Edits to a helical minibinder against steroid Delta-isomerase

The target is a steroid Delta-isomerase from Pseudomonadota. The site combines strands, loops and short stretches of helix, and presents hydrophobic side chains alongside polar and charged ones.

Target sequence: MPPPQSVEVTLPVQKQLEAYNLRDIENFMLWWAEDCQYYAFPSTLLAANATEIRARHIERFKEPNLFGKLHTRTVVGNVVVDHETVQRNFPDGAGQVDVICIYEVQNSKITKAWFKVGEPRLHQQISPLKI

Starting binder sequence, 66 residues: MTPEQEAELLDDIFTAAMAIANQREILRRMAGSDGEQRRAYRRELRRTQRFYRDLVALYRRLKEQQ

Computed backbone of the complex, before any changes:
């Protein structure tokens, strides 16, 4: 059974990730609905609309080493679930973290998003891995 | 090294390699931009390259211990 709208559902998620990785705030914001709600999983609201989402990402996009790597993508109906590893600057230094990203998509835009952030793996702590 | 530890380390190596490629693309797009901003980004690229090399060296050492 072909999902008749699977491209419509995944396209906004893929395009915003590509823009994220290029720090392209204008193309990034094309894919978010004006009233999109942006959560820390499961229910902590971090941004209530596109204006607040833009403000958050203007700051994030200043990081020179920012990179989100997609591992897997699962689609159920109008929901996209991405497992990513994200490189960024944490308060304790540069590092990498795994994230589960959940997106609800309608009319080719993300209308809700939830993020579950794992435990950071700091670059400076690689020496303990040499034991 | 457990199979789970090895998979995680290889994933981190691959992520660092992709981050390096991405950082190079960002620098290429900055060709007409502020020289100080480009220098800051180049310093971060060198840090990511060092991190990548450190991960590869760690992986090789752990494989030699098996």
């Amino acid at each position: 059974m072909p999902p008749p709208q699977s491209v419509e559902v995944t396209l906004p998620v893929q395009k915003q990730l590509e823009a994220y990785n290029l720090r392209d705030i204008e193309n990034f914001m094309l894919w978010w609905a004006e009233d999109c709600q942006y959560y820390a999983f499961p229910s902590t609201l971090l941004a209530a609309n596109a204006t607040e989402i833009r403000a958050r990402h203007i700051e994030r996009f200043k990081e020179p080493n920012l990179f989100g790597k997609l591992h897997t993508r699962t689609v159920v109906g109008n929901v996209v679930v991405d497992h990513e590893t994200v490189q960024r600057n944490f308060p304790d230094g540069a590092g990498q973290v795994d994230v589960i990203c959940i997106y609800e998509v309608q009319n080719s835009k993300i209308t809700k998003a939830w993020f579950k952030v794992g435990e950071p793996r700091l670059h400076q702590q690689i020496s303990p891995l040499k034991i | 090294m457990t199979p789970e530890q090895e998979a995680e380390l290889l994933d981190d190596i691959f992520t660092a390699a992709m981050a390096i490629a991405n950082q190079r693309e960002i620098l290429r797009r900055m060709a007409g931009s502020d020289g100080e901003q480009r220098r800051a980004y180049r310093r971060e690229l060198r840090r990511t390259q060092r991190f990548y090399r450190d991960l590869v060296a760690l992986y090789r050492r752990l494989k030699e211990q098996q």

All structures and binding outcomes here are computed predictions, and none has been measured.

In the starting design, the binder's first helix makes most of the interface, running from target Arg121 past Lys69 and Phe67 to Asn21, Leu22 and Arg23. The second helix meets target loops at Pro64, His123 and Ile126. Each design is made from the current lead, the best design so far, and compared with it. All edits are in the binder.

As a result of p.Asp12Glu and p.Phe51Ser, much of the starting design's predicted affinity is lost. Binder Asp12 originally forms a salt bridge with target Arg121, and Phe51 rests against target His123 and Ile126. The variant cannot be placed reliably on the target. A longer acid may misalign the bridge, and serine offers little hydrophobic surface, but the effects cannot be separated.

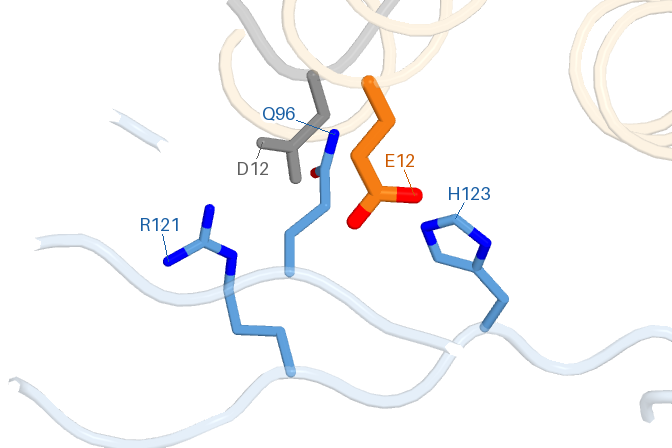
Binder p.Asp12Glu, with the old side chain in gray, the new one in orange and target Gln96, Arg121 and His123 in blue. Only one of the repeated predictions is pictured each time, with dashes for its possible hydrogen bonds; the text counts only contacts that most of the models share.

The edit p.Phe14Asp in the first helix is expected to raise affinity for the target. Phenylalanine lies against target Lys69, whereas aspartate forms a salt bridge with it. Pairing with the lysine's charge is probably worth more here than covering it with a ring. This design becomes the current lead.

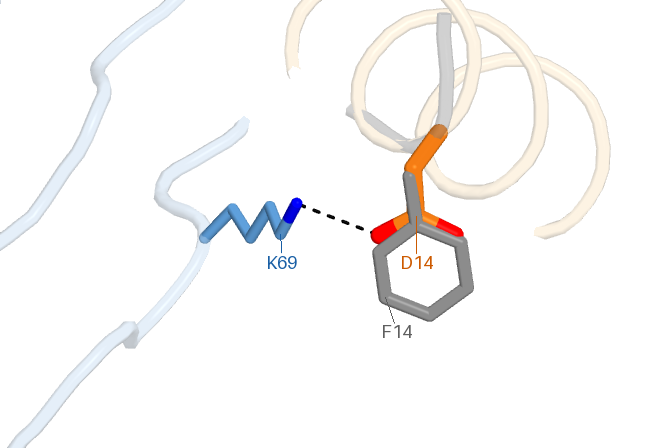
Binder p.Phe14Asp beside target Lys69.

For p.Phe51Tyr in the second helix, the direction of predicted binding is upward. Tyrosine keeps the ring's contacts with target His123 and Ile126 while adding a hydroxyl. Elsewhere, binder Asp12 and Thr15 gain hydrogen bonds to target Gln96 and Lys69, respectively, and binder Glu8 loses its salt bridge and packing with target Arg121. The benefit may therefore come from a small shift in how the binder sits. The current lead now carries Asp14 and Tyr51.

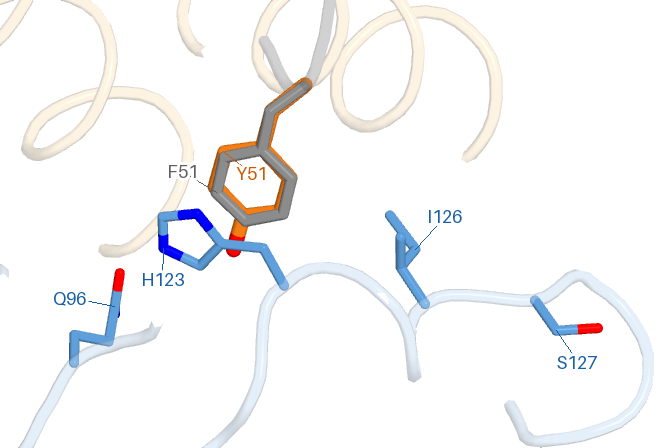
Binder p.Phe51Tyr with target Gln96, His123, Ile126 and Ser127.

In silico, the affinity of the p.Glu8Tyr and p.Asp14Tyr variant declines relative to the current lead. Position 8 exchanges a marginal contact with target Arg121 for one with Asp98. Tyr14 only grazes target Lys69, which loses its salt bridges to binder Asp14 and Asp11 and its hydrogen bond to Thr15. This fits a preference for polar partners around the lysine, although neither edit is isolated.

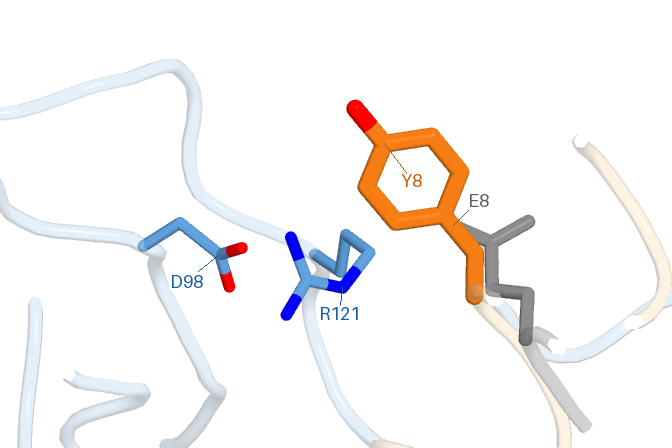
Binder p.Glu8Tyr with target Asp98 and Arg121.

Carrying p.Tyr41Phe, the modelled complex appears less stable than that of the current lead. This second-helix ring lies against target Pro64 with or without its hydroxyl, and binder Gln23 even gains a hydrogen bond to that proline's backbone. The hydroxyl seems useful, but these contacts do not show why.

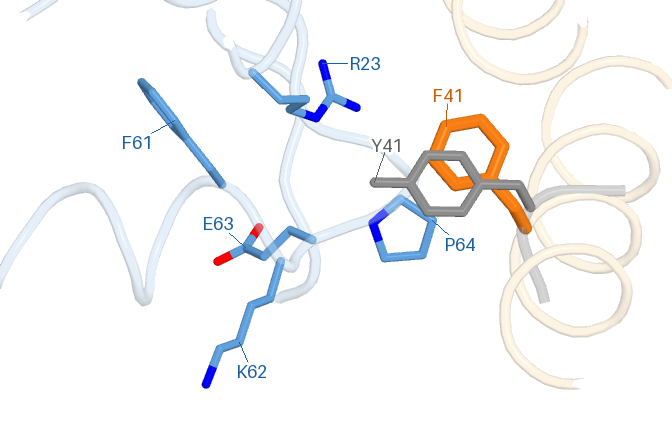
Binder p.Tyr41Phe with target Arg23 and Phe61 through Pro64.

With p.Thr15Tyr and p.Ile26Gln, predicted binding weakens sharply. In the current lead, Thr15 sits against target Lys69 and hydrogen bonds to it, while Ile26 contacts target Arg23. The variant has no dependable binding mode. Tyrosine may be too bulky for the threonine's space, and glutamine may supply too little nonpolar surface.

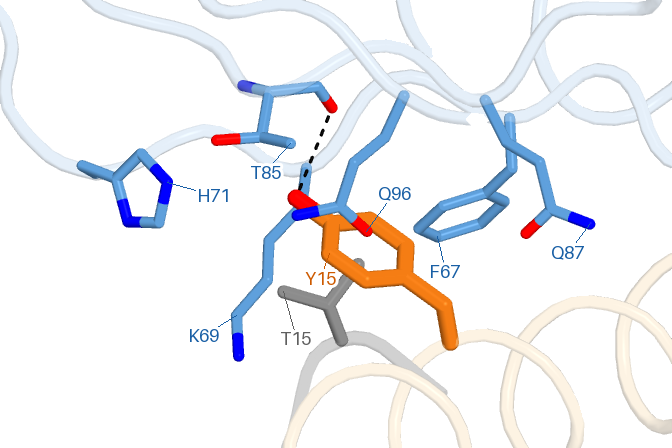
Binder p.Thr15Tyr among target Phe67, Lys69, His71, Thr85, Gln87 and Gln96.

As a result of p.Glu25Gln, predicted affinity falls. The neutral amide lies more fully against target Leu22 than the glutamate does, and binder Asp11 gains a hydrogen bond to target His71, but Asp12 loses its bond to target Gln96. The contacts give no clear explanation, though removing a negative charge may be costly at a site with several basic residues.

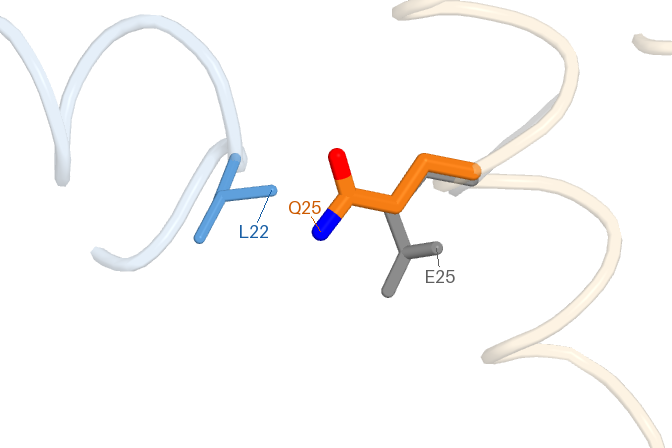
Binder p.Glu25Gln beside target Leu22.

Together, p.Asp12Gln and p.Tyr41Phe are expected to lower affinity. Gln12 gives up the aspartate's salt bridge to target Arg121 and hydrogen bond to Gln96, and only brushes those residues. Phe41 stays against target Pro64. Because p.Tyr41Phe is unfavorable alone, the cost of neutralizing position 12 remains uncertain.

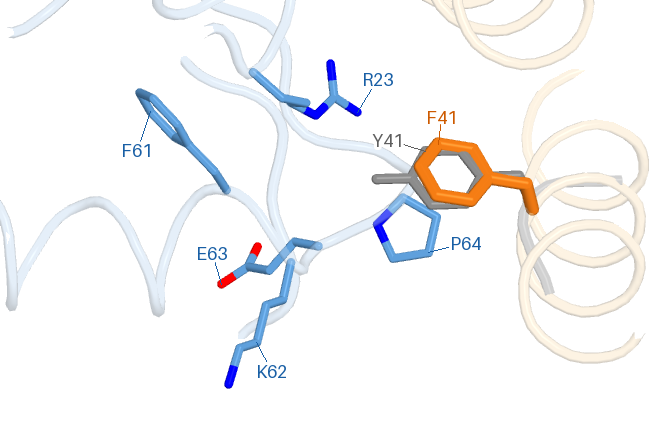
Binder p.Tyr41Phe near target Arg23, Phe61, Lys62, Glu63 and Pro64.

For p.Arg61Glu, predicted binding shows no clear movement either way. Binder Arg61, near the end of the second helix, makes only a glancing contact with target Pro128, and glutamate makes no lasting contact. The position seems peripheral enough to tolerate a charge reversal. The edit is not carried forward.

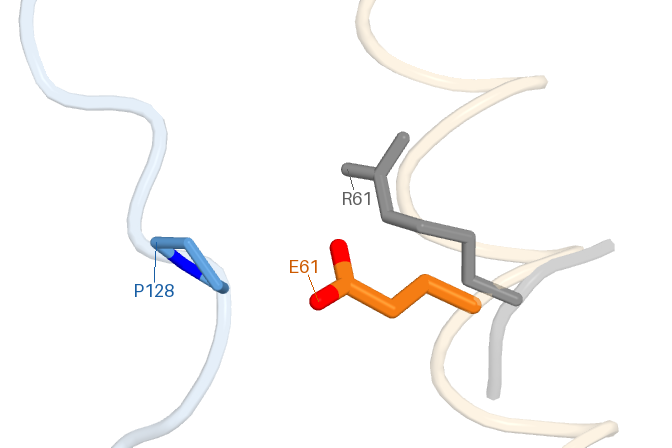
Binder p.Arg61Glu with target Pro128.

In silico, the p.Asn22Lys variant's affinity drops far below that of the current lead. Binder Asn22 fits against target Asn21 and Phe67 and hydrogen bonds to the Asn21 backbone. With lysine, no reliable complex is predicted. A long, charged side chain probably cannot reproduce the close fit of the short amide.

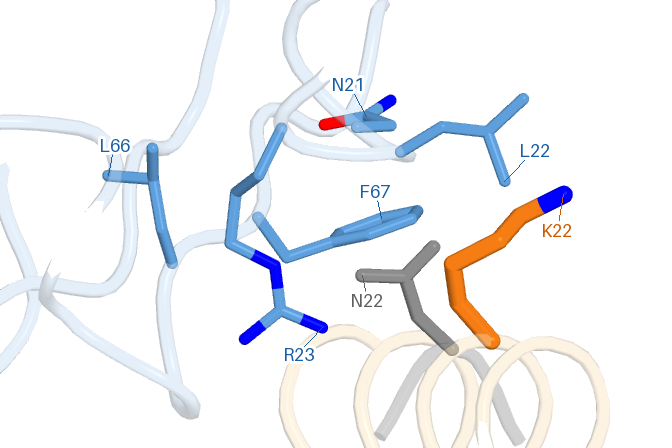
Binder p.Asn22Lys with target Asn21, Leu22, Arg23, Leu66 and Phe67.

Carrying p.Asp12Ile, the modelled complex appears far less stable. Isoleucine's side chain can form neither the salt bridge to target Arg121 nor the hydrogen bond to Gln96, and the binder's placement becomes uncertain. This single edit suggests that a branched hydrocarbon is a poor match for this polar patch.

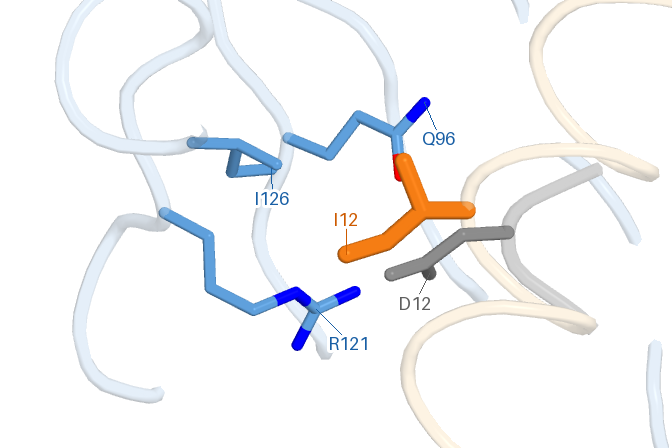
Binder p.Asp12Ile with target Gln96, Arg121 and Ile126.

With p.Met18Glu and p.Tyr51Arg, predicted binding weakens greatly. Glu18 keeps methionine's contacts with target Phe67 and Lys69 and adds a salt bridge to the lysine. Arg51 retains contact with target His123 but not Ile126, and binder Tyr41 gains a hydrogen bond to target Arg23. Burying a carboxylate against Phe67 could cost more than the new bonds repay, but this design alone cannot assign the loss.

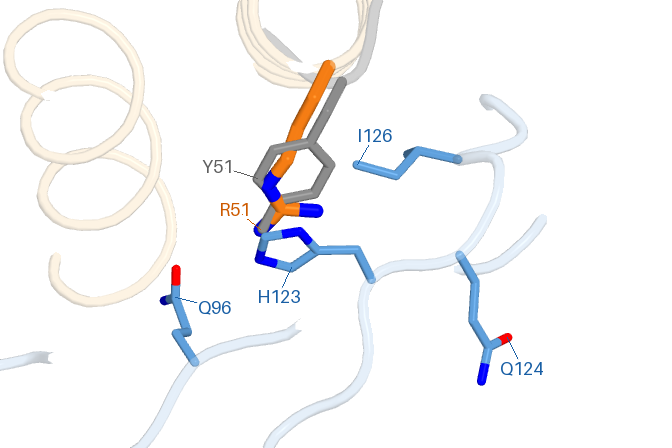
Binder p.Tyr51Arg with target Gln96, His123, Gln124 and Ile126.

As a result of p.Arg29Val, a large part of the predicted affinity is lost. Arginine, late in the first helix, lies against target Leu22, which the shorter valine apparently cannot reach. Binder Asp12 and Thr15 also lose their hydrogen bonds to the target, and a restored salt bridge from Glu8 to target Arg121 does not appear to compensate.

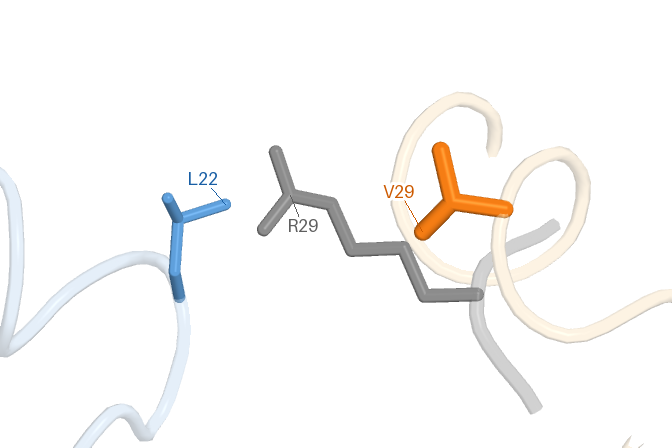
Binder p.Arg29Val beside target Leu22.

The pair p.Ile26Tyr and p.Leu55Phe is expected to lower affinity severely. Binder Ile26 and Leu55 contact target Arg23 and Ile126, respectively, and the variant finds no well-defined position on the target. Either aromatic ring may crowd a space suited to a smaller aliphatic side chain.

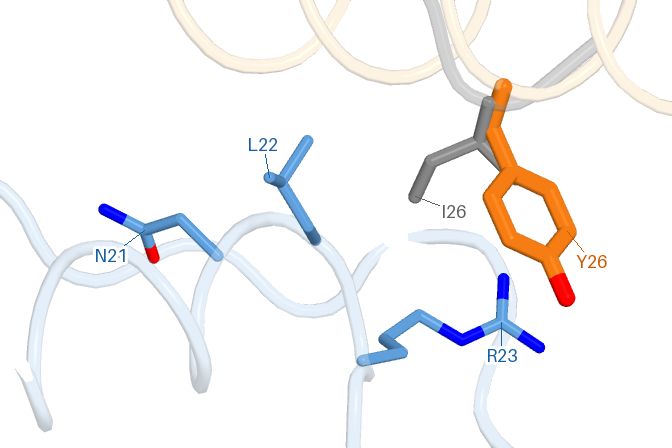
Binder p.Ile26Tyr with target Asn21, Leu22 and Arg23.

For p.Arg50Gln with p.Tyr51Arg, the direction of predicted binding is steeply upward. Position 50 has no persistent target contact before or after, and Arg51 stays against target His123 while leaving Ile126. Binder Glu8 regains its salt bridge to target Arg121, and Tyr41 gains a hydrogen bond to target Arg23. Removing Arg50 may offset the positive charge added next to it, but neither edit can be credited alone. This design becomes the current lead, carrying Asp14, Gln50 and Arg51.

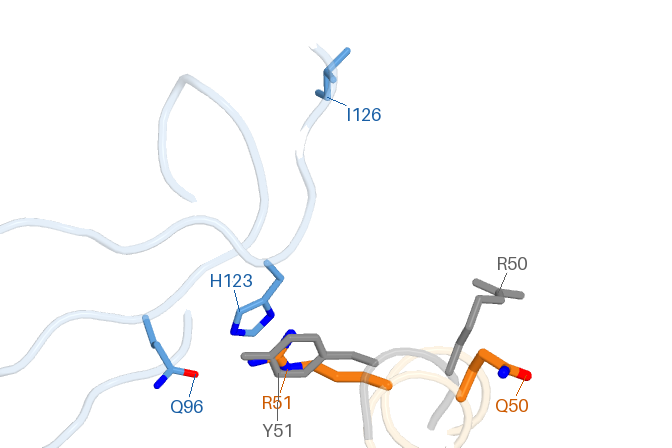
Binder p.Tyr51Arg and p.Arg50Gln with target Gln96, His123 and Ile126.

In silico, the p.Thr15Tyr and p.Arg29Leu variant's affinity declines sharply from that of the current lead. The edits replace the threonine that hydrogen bonds to target Lys69 and the arginine that lies against target Leu22, leaving no trustworthy binding geometry. Crowding at position 15 and lost reach at position 29 both fit the earlier designs, and either could be responsible.

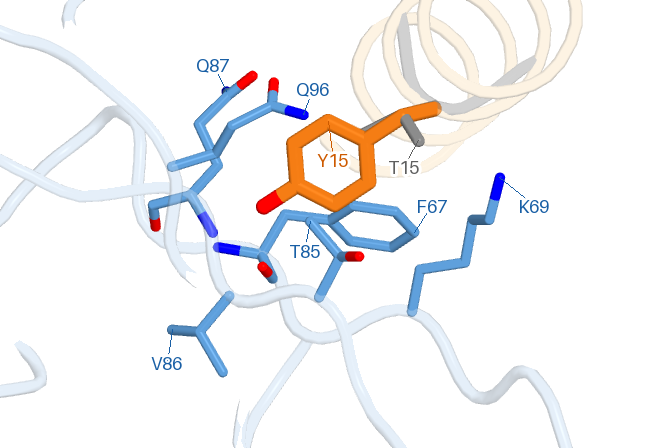
Binder p.Thr15Tyr, laid onto the earlier design's pose, with target Phe67, Lys69, Thr85, Val86, Gln87 and Gln96.

Carrying p.Met18Glu, the modelled complex appears far less stable than that of the current lead. Methionine covers target Phe67 and Lys69, whereas the glutamate variant cannot be positioned with confidence. The result suggests that position 18 needs nonpolar surface despite the nearby lysine, and points to p.Met18Glu as the likely liability in its earlier pairing with p.Tyr51Arg.

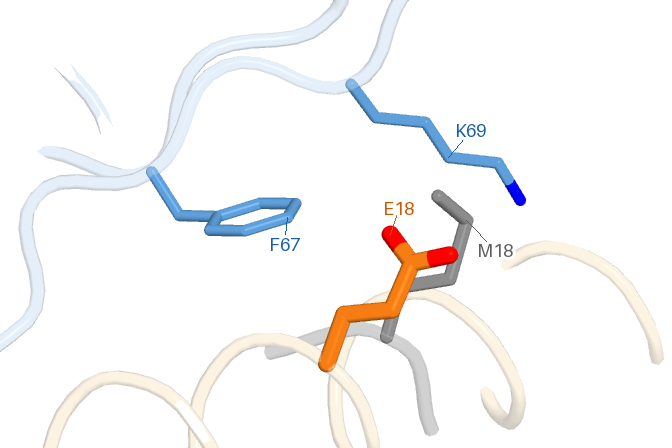
Binder p.Met18Glu with target Phe67 and Lys69.

The best design overall differs from the start by p.Phe14Asp, p.Arg50Gln and p.Phe51Arg. It is predicted to bind far better than the starting design, and its interface is modelled with confidence.

Final binder sequence: MTPEQEAELLDDIDTAAMAIANQREILRRMAGSDGEQRRAYRRELRRTQQRYRDLVALYRRLKEQQ

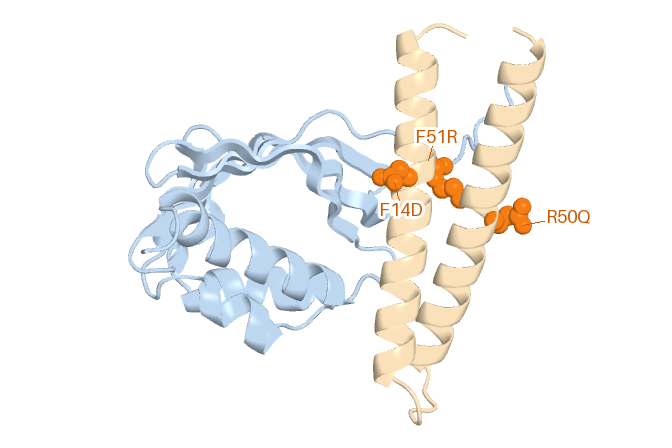
The whole final complex, with the target in pale blue, the binder in pale orange and the side chains that differ from the start as orange spheres.

The predictions favor a first helix that is acidic toward one end of the interface and nonpolar at its center. Binder Glu8 and Asp12 pair with target Arg121, while Asp11, Asp14 and the small, polar Thr15 surround target Lys69. Binder Met18 and Ala19 cover target Phe67, the short amide of Asn22 bonds to the target Asn21 backbone, and aliphatic Ile26 and long Arg29 meet target Leu22. On the second helix, the predictions favor Tyr41, with its hydroxyl, against target Pro64 and Arg23, and Arg51 against target His123 when accompanied by Gln50. Binder Glu44 adds contact with target Pro64 and Asn65.

The predictions disfavor an acid at binder position 18, a hydrophobic residue at 12, lysine at 22, a short side chain at 29, neutralizing Glu25 and removing the Tyr41 hydroxyl. Aromatic residues appear less suitable than aspartate at 14. They also look unfavorable at 15, 26 and 55, although that evidence comes only from paired edits.